Substitutions in an antibody Fv directed at a four-helix bundle protein

The target was a four-helix bundle protein from Phycisphaerales: MGRLKAEFIDRVENFSHRVMDVAETLESQHRSWRIIDQMIGAGSSVGANVCESDEALSRKDFAKGLGIALKELGEARYWLRFVVRRRWLPSRRLDLLQKEAIEIKRILGAMVTRTNRNSKAVR

The starting binder was an antibody Fv: VH: QVQLLQGGAGLLKPSETLSLTCAVYGGFSGVNYWSWIRQPPGKGLEWIGEIAQGESATYNPSLESRISISVDTSKNQVFLRVRFVTAADTAVYFCSGIEYRKSDYFGDMIWGQGTMVTVSS VL: DIVMTQSPLSLPVTPGEPASISCRSSQSLYSSFLGQTLVWYLQKPGQAPHLLIYLVSKRASGVPGRFSGSGSGTDFTLKISRVEVEDVGVYYCMQDFNERLTFGQGTKLEIK

Predicted starting complex, target first:
């Protein structure tokens, strides 16, 4: 029994795979390997850290894992914006993925804040 | 049901500015992309440019120096201006709204009825 | 810029006969993220274009089963298995793969 709903884990995993699809498209366009590698790392780490946090043994480790996922999500969002500003992909095609990243950020942020507040309040 | 209603002047003299409007009616959730396309008499379709709310417009490079596209989100209206028109700008002008579906990431274009614009020689 | 090239540009057809329209792109339209964003439109006289086929082969709602799309990479085909009088008009392929939408030249389908 994990700490997160299965539907949310699936949602975050789907997001990580959509970022991978973006990276694969950029690779086929022969874009910078260094940028593609950073995007793959950040995008895949969002899903990986959320899945790991689901299995956390303590509330502190749960919040830490989600905090790492938030950091990786921030980097993934940066690279998606970078791609749009470079016009490597049309902004209209990335809009839904960028909006999903913002929603996941809000959800993870709320979870971290609540978990940290409850941890401080408990003696 | 989304509908697009076009307005603006249809007869111009060379060097005048073409101004067209496109008003959007009906449900329009999840997509804020708008485009203009033109079709000279007896010829094919030519994309002019597009705009999303809060972003700069993107234009066809061959037309870019004379064109501006803007949007008024409070009125759900999109505008096209073409400066210094010539006879080459004679065409039917269409506005279009683009709604991308999340399930397959396809953008379906919803077209206005078109406005015939004639520039005298 | 992705150039879209259609053939034929004029297509006279007898009702009940099949028709086939070719569209070629100047570069591949395949992307694991975008799919193959090749679209077919029909423009009847005096009307705006309306959607027939999207993502190469998917029929839009209300489009009869006699219309089919196929192809991949740079080569795409629209087929009408049995042309009907209502199918008259100009057919356009379009790509929505990169920043700028581009159209083929159009194929005028007529009843002979």
């Amino acid at each position: 029994m994990g700490r997160l709903k299965a539907e949310f884990i699936d949602r975050v995993e789907n997001f990580s795979h959509r970022v991978m699809d973006v990276a694969e498209t950029l690779e086929s366009q022969h874009r910078s390997w260094r940028i593609i590698d950073q995007m793959i790392g950040a995008g895949s780490s969002v899903g990986a850290n959320v899945c790991e946090s689901d299995e956390a043994l303590s509330r502190k480790d749960f919040a830490k894992g989600l905090g790492i996922a938030l950091k990786e999500l921030g980097e993934a969002r940066y690279w998606l914006r970078f791609v749009v500003r470079r016009r490597w992909l049309p902004s209209r095609r990335l809009d839904l993925l960028q909006k999903e990243a913002i929603e996941i950020k809000r959800i993870l942020g709320a979870m971290v804040t609540r978990t940290n507040r409850n941890s401080k309040a408990v003696r | 049901q989304v509908q697009l209603l076009q307005g603006g002047a249809g007869l111009l003299k060379p060097s005048e500015t073409l101004s067209l409007t496109c008003a959007v009616y009906g449900g329009f959730s999840g997509v804020n992309y708008w485009s203009w396309i033109r079709q000279p008499p007896g010829k094919g379709l030519e994309w002019i440019g597009e705009i999303a709310q809060g972003e700069s417009a993107t234009y066809n490079p061959s037309l870019e120096s004379r064109i501006s596209i803007s949007v008024d989100t409070s009125k759900n209206q999109v505008f096209l201006r073409v400066r210094f028109v010539t006879a080459a700008d004679t065409a039917v002008y269409f506005c279009s709204g683009i709604e991308y579906r999340k399930s397959d990431y396809f953008g379906d274009m919803i077209w206005g009825q078109g406005t015939m614009v004639t520039v005298s020689s | 810029d992705i150039v879209m090239t259609q053939s034929p540009l004029s297509l006279p057809v007898t009702p009940g006969e099949p028709a086939s329209i070719s569209c070629r792109s100047s570069q591949s339209l395949y992307s694991s993220f975008l799919g193959q964003t090749l679209v077919w439109y029909l423009q009847k006289p005096g009307q705006a274009p309306h959607l027939l086929i999207y993502l190469v082969s998917k029929r839009a709602s209300g489009v009869p089963g006699r219309f089919s799309g196929s192809g991949s990479g740079t080569d795409f085909t629209l087929k009408i298995s049995r042309v009907e009088v209502e199918d008259v008009g100009v057919y356009y392929c379009m790509q929505d793969f990169n920043e700028r939408l581009t159209f083929g030249q159009g194929t005028k389908l007529e009843i002979k």

The site comprised two helical stretches of the target, Arg18 to Thr25 and Ser91 to Lys99, together with Val84 and a loop bearing Arg87 and Pro90. Initially, target Arg92 formed salt bridges with heavy Glu50 and light Asp96, while light Phe33 lay against target Arg18, Asp21, Val22, Arg93, Leu94 and Leu97. Binder residues are labelled heavy or light and numbered sequentially along each chain. Nothing was assayed, and all structures and effects on binding were model predictions. Each mutant was built on, and compared with, the best design so far.

1. Heavy Y33R/light L101I was predicted to have no appreciable effect on binding and was not retained. Heavy Tyr33 had hydrogen-bonded to the backbone of target Ser91 and rested against Arg92 and Asp95. Arginine also bonded to Ser91 and formed a salt bridge with Asp95, plausibly an even exchange. Light Ile101 met target Arg92 as leucine had.

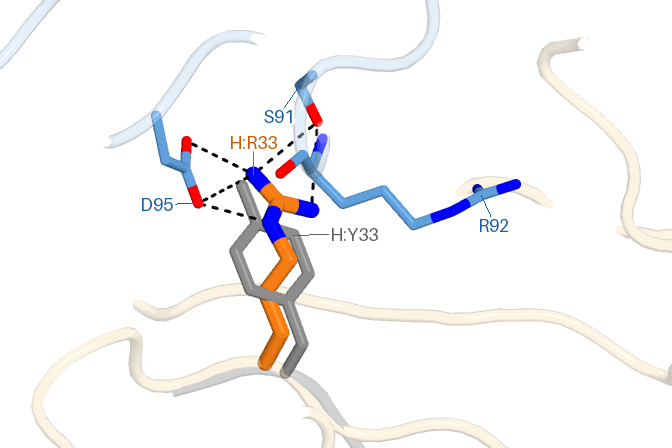
Heavy Y33R is shown with target Ser91, Arg92 and Asp95, the old side chain in gray, the new in orange and the target residues in blue. Throughout, dashed lines are the polar contacts of just the one model drawn; some don't hold up in repeat predictions, and the text doesn't count them.

2. Heavy Y105R/light F97I rendered the binder less potent in the prediction and was discarded. Heavy Tyr105 had lain against target Arg18 and Leu96, whereas light Phe97 only grazed Pro90. An arginine near target Arg18 and Arg93 may have been repelled, but the mutant could not be placed reliably enough to tell.

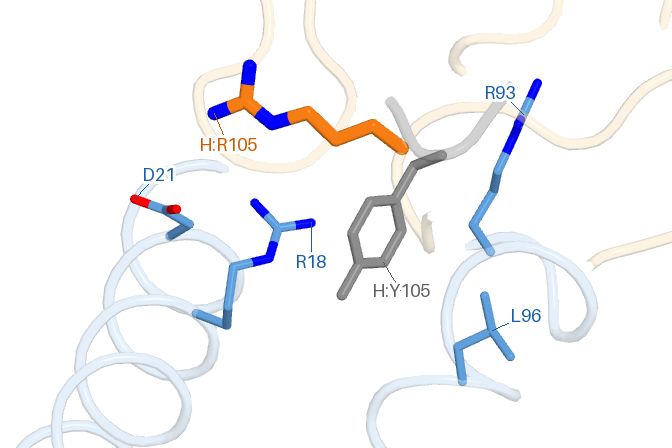
Heavy Y105R is shown with target Arg18, Asp21, Arg93 and Leu96.

3. The predicted affinity of the heavy R101K/light D96R mutant decreased sharply, and it was rejected. No dependable complex emerged. The heavy substitution conserved charge at a marginal contact with target Leu96, so the likelier cause was light D96R, which turned a salt-bridge partner of target Arg92 into a like charge.

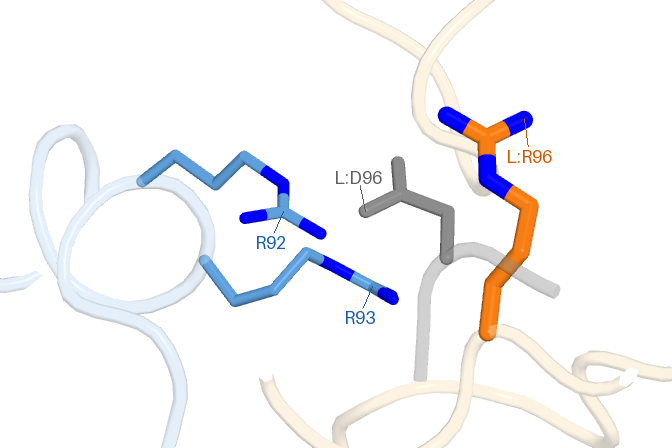
Light D96R is shown with target Arg92 and Arg93.

4. Following heavy T58D/G107R, the binder was expected to bind far less tightly, and the pair was dropped. Heavy Thr58 and Gly107 had only brushed target Arg87 and Arg93, respectively, and the new binding mode was uncertain, so the contacts did not explain the loss. Replacing glycine with a bulky cation may have distorted heavy CDR3.

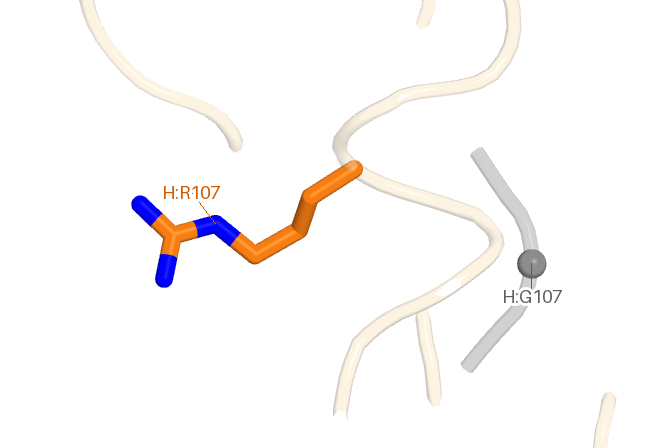
Heavy G107R is overlaid on the earlier design's pose, with no target residue near enough to draw.

5. The net predicted result of light S31L/E99T was much poorer binding, and neither substitution was kept. Light Ser31 had hydrogen-bonded to target Thr25, and light Glu99 had paired with Arg87. The mutant lacked both that hydroxyl and that charge; without a trustworthy structure, their contributions could not be separated.

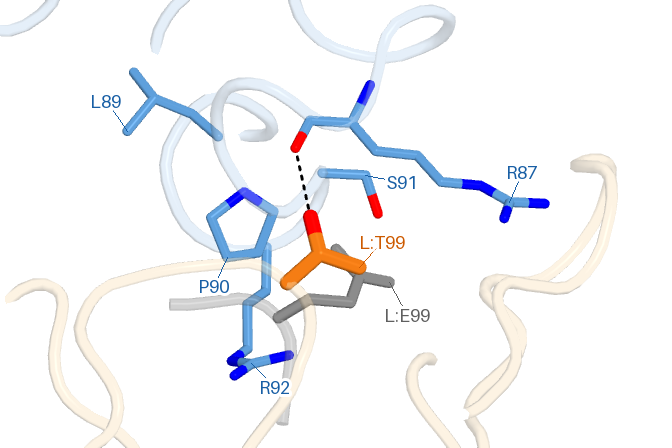
Light E99T is shown with target Arg87, Leu89, Pro90, Ser91 and Arg92.

6. Heavy Y33D/light F97R was predicted to weaken binding greatly and was rejected. Its geometry remained unresolved, but repulsion was plausible on both chains: heavy Asp33 replaced a ring beside acidic target Asp95, and light Arg97 added positive charge to a loop facing target Arg87 and Arg92.

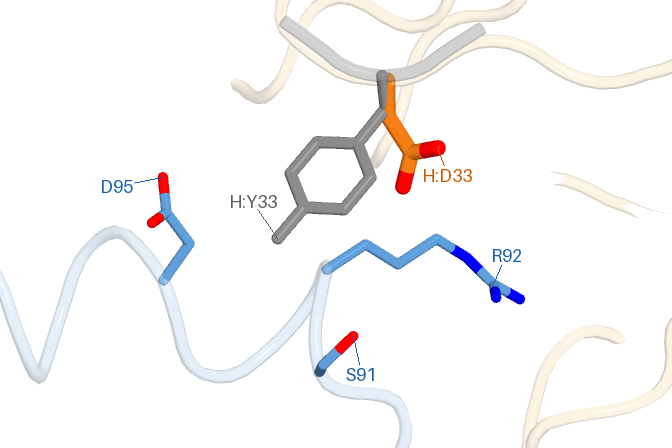
Heavy Y33D is shown with target Ser91, Arg92 and Asp95.

7. Heavy F106Y/light S32A rendered the binder more potent in the model, giving a new best design so far. Heavy Tyr106 settled against target Arg93, which phenylalanine had scarcely reached. Light Ala32 exchanged serine's hydrogen bonds to target Asp21 and Glu24 for packing against both, and its backbone bonded to Thr25 as light Ser31 lost that bond. A closer fit at either position could account for the gain.

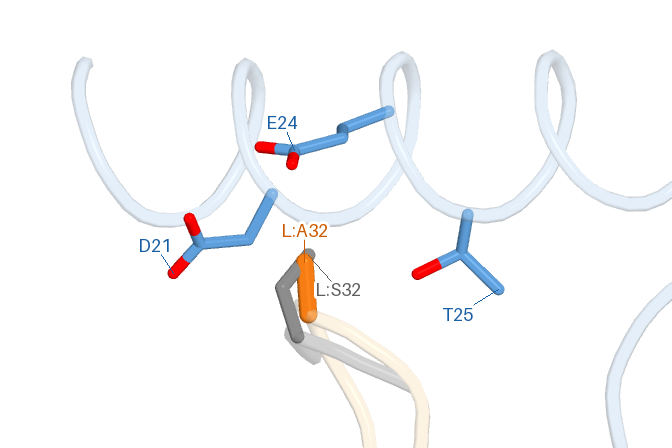
Light S32A is shown with target Asp21, Glu24 and Thr25.

8. The computed affinity of the heavy Y106F/light L101F mutant was maintained, and it was not adopted. The reversion loosened contact with target Arg93, while light Phe101 pressed more fully against Arg92 than leucine had. This suggested that heavy Tyr106 was dispensable, although the new ring may have compensated for it.

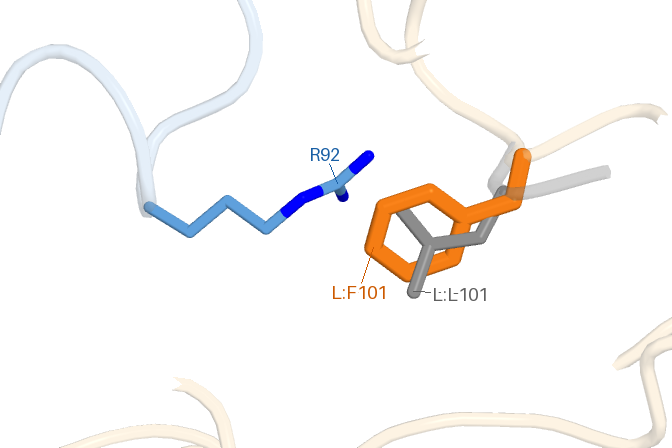
Light L101F is shown with target Arg92.

9. Following heavy Y100I/light L34Q, the binder was expected to bind less tightly, and the mutant was set aside. Heavy Ile100 contacted target Arg92 and Leu96 but lacked tyrosine's hydrogen bond to the Arg92 backbone. Light Gln34 stayed against target Arg93 without the former backbone bond. New packing elsewhere apparently did not offset these changes and light Phe33's loss of contact with Arg93.

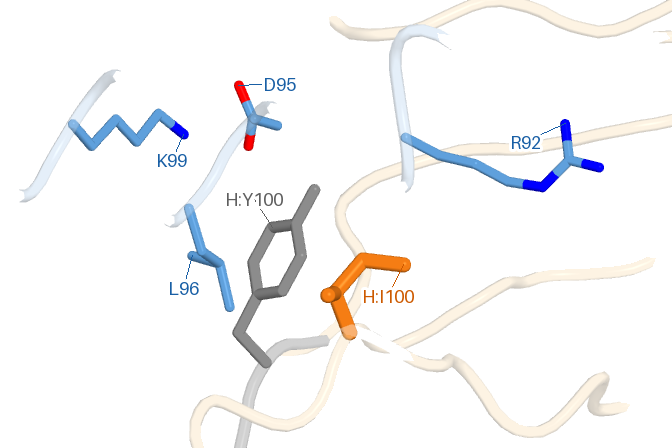
Heavy Y100I is shown with target Arg92, Asp95, Leu96 and Lys99.

10. The predicted outcome of heavy Y33M/light L101D was poorer binding, and it was discarded. Heavy Met33 kept contact with target Arg92 but gave up Ser91 and Asp95. Light Asp101 found no stable partner, although leucine had lain near Arg92. Backbone bonds from light Leu34 to target Arg93 and light Asn98 to Arg92 also disappeared, suggesting a wider disturbance.

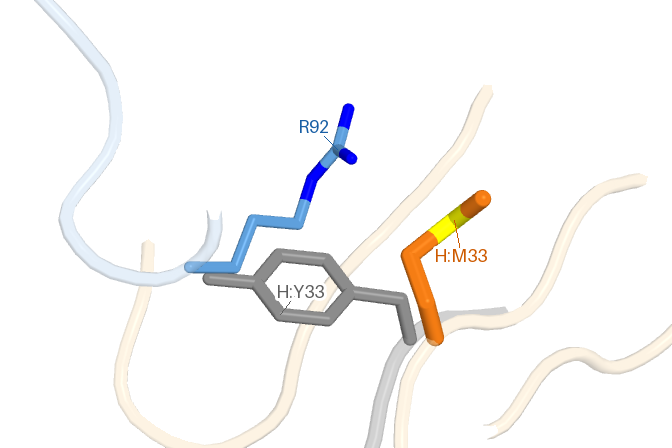
Heavy Y33M is shown with target Arg92, the old binder overlaid on the new pose.

11. Heavy Y100W/light A32R had essentially no effect on modelled binding and was not retained. Heavy Trp100 traded tyrosine's hydrogen bond for packing against target Arg92 and Arg93, and light Arg32 formed a salt bridge with Glu24. Losses elsewhere, including the bridge from light Glu99 to target Arg87, may have cancelled these gains.

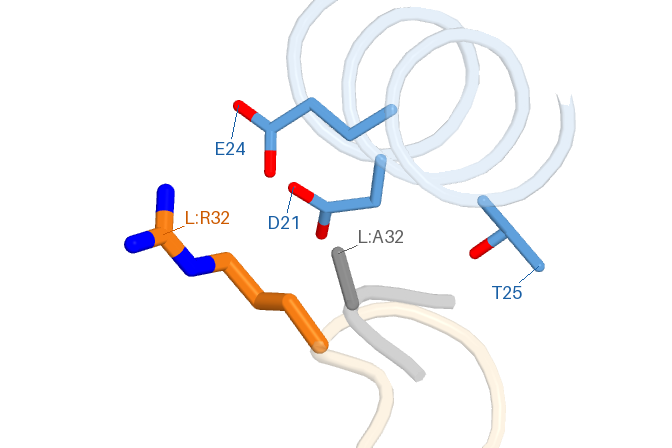
Light A32R is shown with target Asp21, Glu24 and Thr25.

12. Heavy T58Q/light S31L was predicted to render the binder far less potent and was rejected. Heavy Thr58 had been peripheral to target Arg87, while light Ser31 sat against Thr25. No reliable arrangement was obtained. A second large loss involving light Leu31 suggested crowding there, although heavy position 58 had also changed in an earlier large loss.

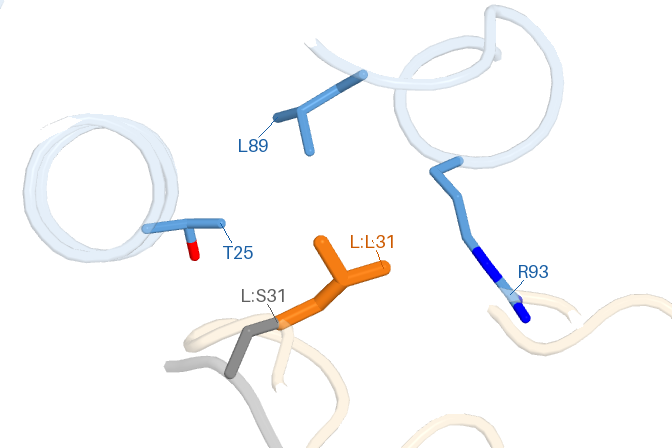
Light S31L is shown with target Thr25, Leu89 and Arg93.

13. The predicted affinity of the heavy E55Q/Y105S mutant was maintained, and the best design so far stood. Heavy Tyr105 had no persistent contact in that design, and serine only skimmed target Arg18 and Leu96. Heavy residue 55 remained at the fringe near target Ser91, so presumably little was at stake.

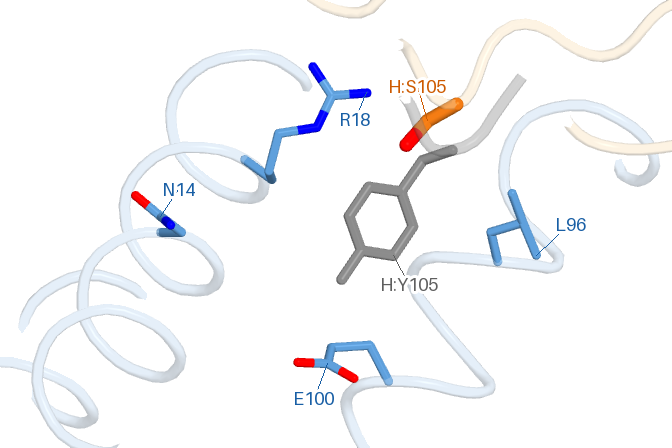
Heavy Y105S is shown with target Asn14, Arg18, Leu96 and Glu100.

14. Following heavy E55G/light E99D, the binder was expected to bind about as tightly as the best design so far, which stayed in place. Light Asp99 preserved the salt bridge to target Arg87, though not glutamate's packing there or its backbone bond to Arg92. Heavy Gly55 surrendered only glancing contacts, and a new hydrogen bond from heavy Tyr33 to target Ser91 may have helped compensate.

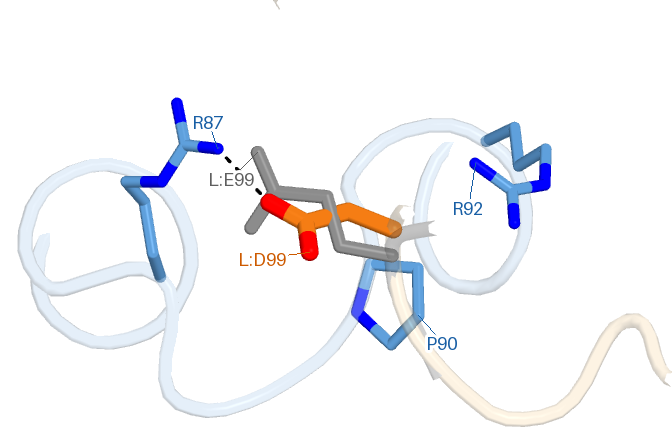
Light E99D is shown with target Arg87, Pro90 and Arg92.

15. The computed result of light F33M/L101V was much poorer binding, and it was dropped. Light Phe33 had spanned both helical stretches, contacting target Val22, Leu94 and Leu97 among others, whereas light Leu101 hardly reached Arg92. The mutant could not be positioned with confidence, but replacing that broad ring with flexible methionine was the more probable cause.

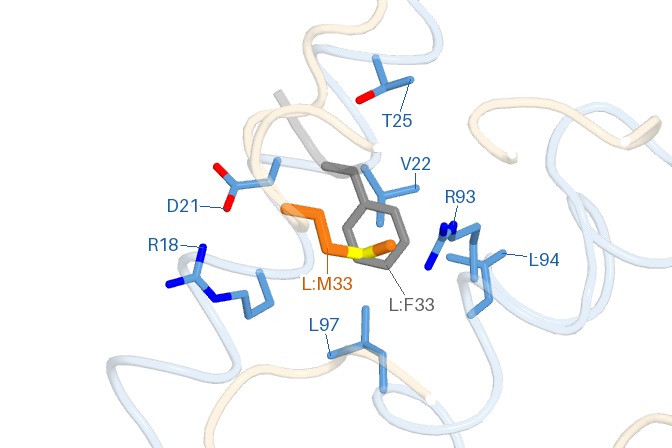
Light F33M is shown with target Arg18, Asp21, Val22, Thr25, Arg93, Leu94 and Leu97.

16. Heavy E99I/light F97L was predicted to improve binding and was carried forward. Direct contacts did not explain this: before and after, heavy residue 99 had no lasting partner and light residue 97 only grazed target Pro90. The loops may instead have resettled, since heavy Tyr33 gained hydrogen bonds to target Ser91 and Asp95, and heavy Tyr105 to Arg92, while light Leu34 lost its backbone bond to Arg93.

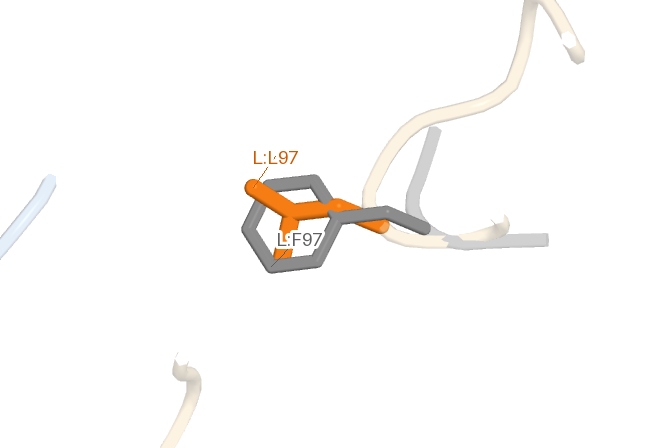
Light F97L is shown, with no target residue near enough to draw.

17. Light S31T/N98Q rendered the binder less potent in the model and was not kept. Light Thr31 touched target Thr25 without serine's hydrogen bond, while light Gln98 preserved the backbone bond to Arg92. Hydrogen bonds from heavy Tyr33, Glu55 and Tyr105 to target Asp95, Ser91 and Arg92, respectively, also disappeared, perhaps because the larger side chains shifted the binder.

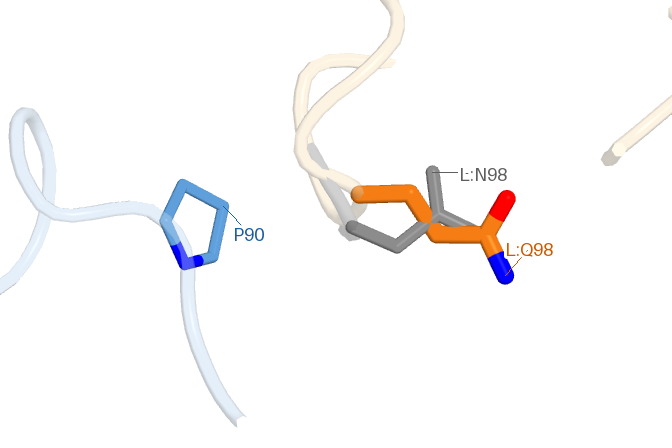
Light N98Q is shown with target Pro90.

The best design overall was mutant 16, carrying heavy E99I/F106Y and light S32A/F97L: VH: QVQLLQGGAGLLKPSETLSLTCAVYGGFSGVNYWSWIRQPPGKGLEWIGEIAQGESATYNPSLESRISISVDTSKNQVFLRVRFVTAADTAVYFCSGIIYRKSDYYGDMIWGQGTMVTVSS VL: DIVMTQSPLSLPVTPGEPASISCRSSQSLYSAFLGQTLVWYLQKPGQAPHLLIYLVSKRASGVPGRFSGSGSGTDFTLKISRVEVEDVGVYYCMQDLNERLTFGQGTKLEIK

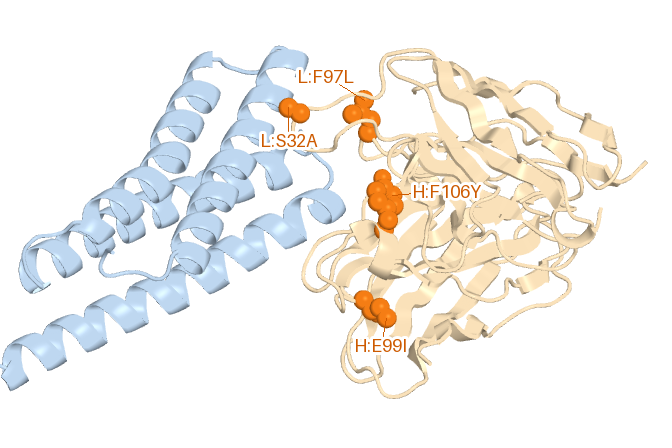
The final complex is shown with the target in pale blue, the binder in pale orange and side chains that differ from the start as orange spheres.

This design was predicted to bind far better than the starting Fv, with moderate confidence in its interface. Because substitutions came in pairs, the preferences of single positions remained inferences.

The predictions favored an aromatic ring at light 33, against target Val22, Leu94 and Leu97, and acidic residues at heavy 50 and light 96 around target Arg92. Beside target Thr25 they favored serine at light 31 and alanine at light 32, where arginine was also tolerated. Heavy 33 suited a long hydrogen-bonding side chain, tyrosine or arginine, that reached target Ser91 and Asp95. Heavy 100 suited an aromatic residue, and light 99 either acid. The retained substitutions left the ring at light 33 and the acids around Arg92 in place. The predictions argued against removing that ring, enlarging light 31, putting an acid at heavy 33, or adding positive charge opposite the target's arginines.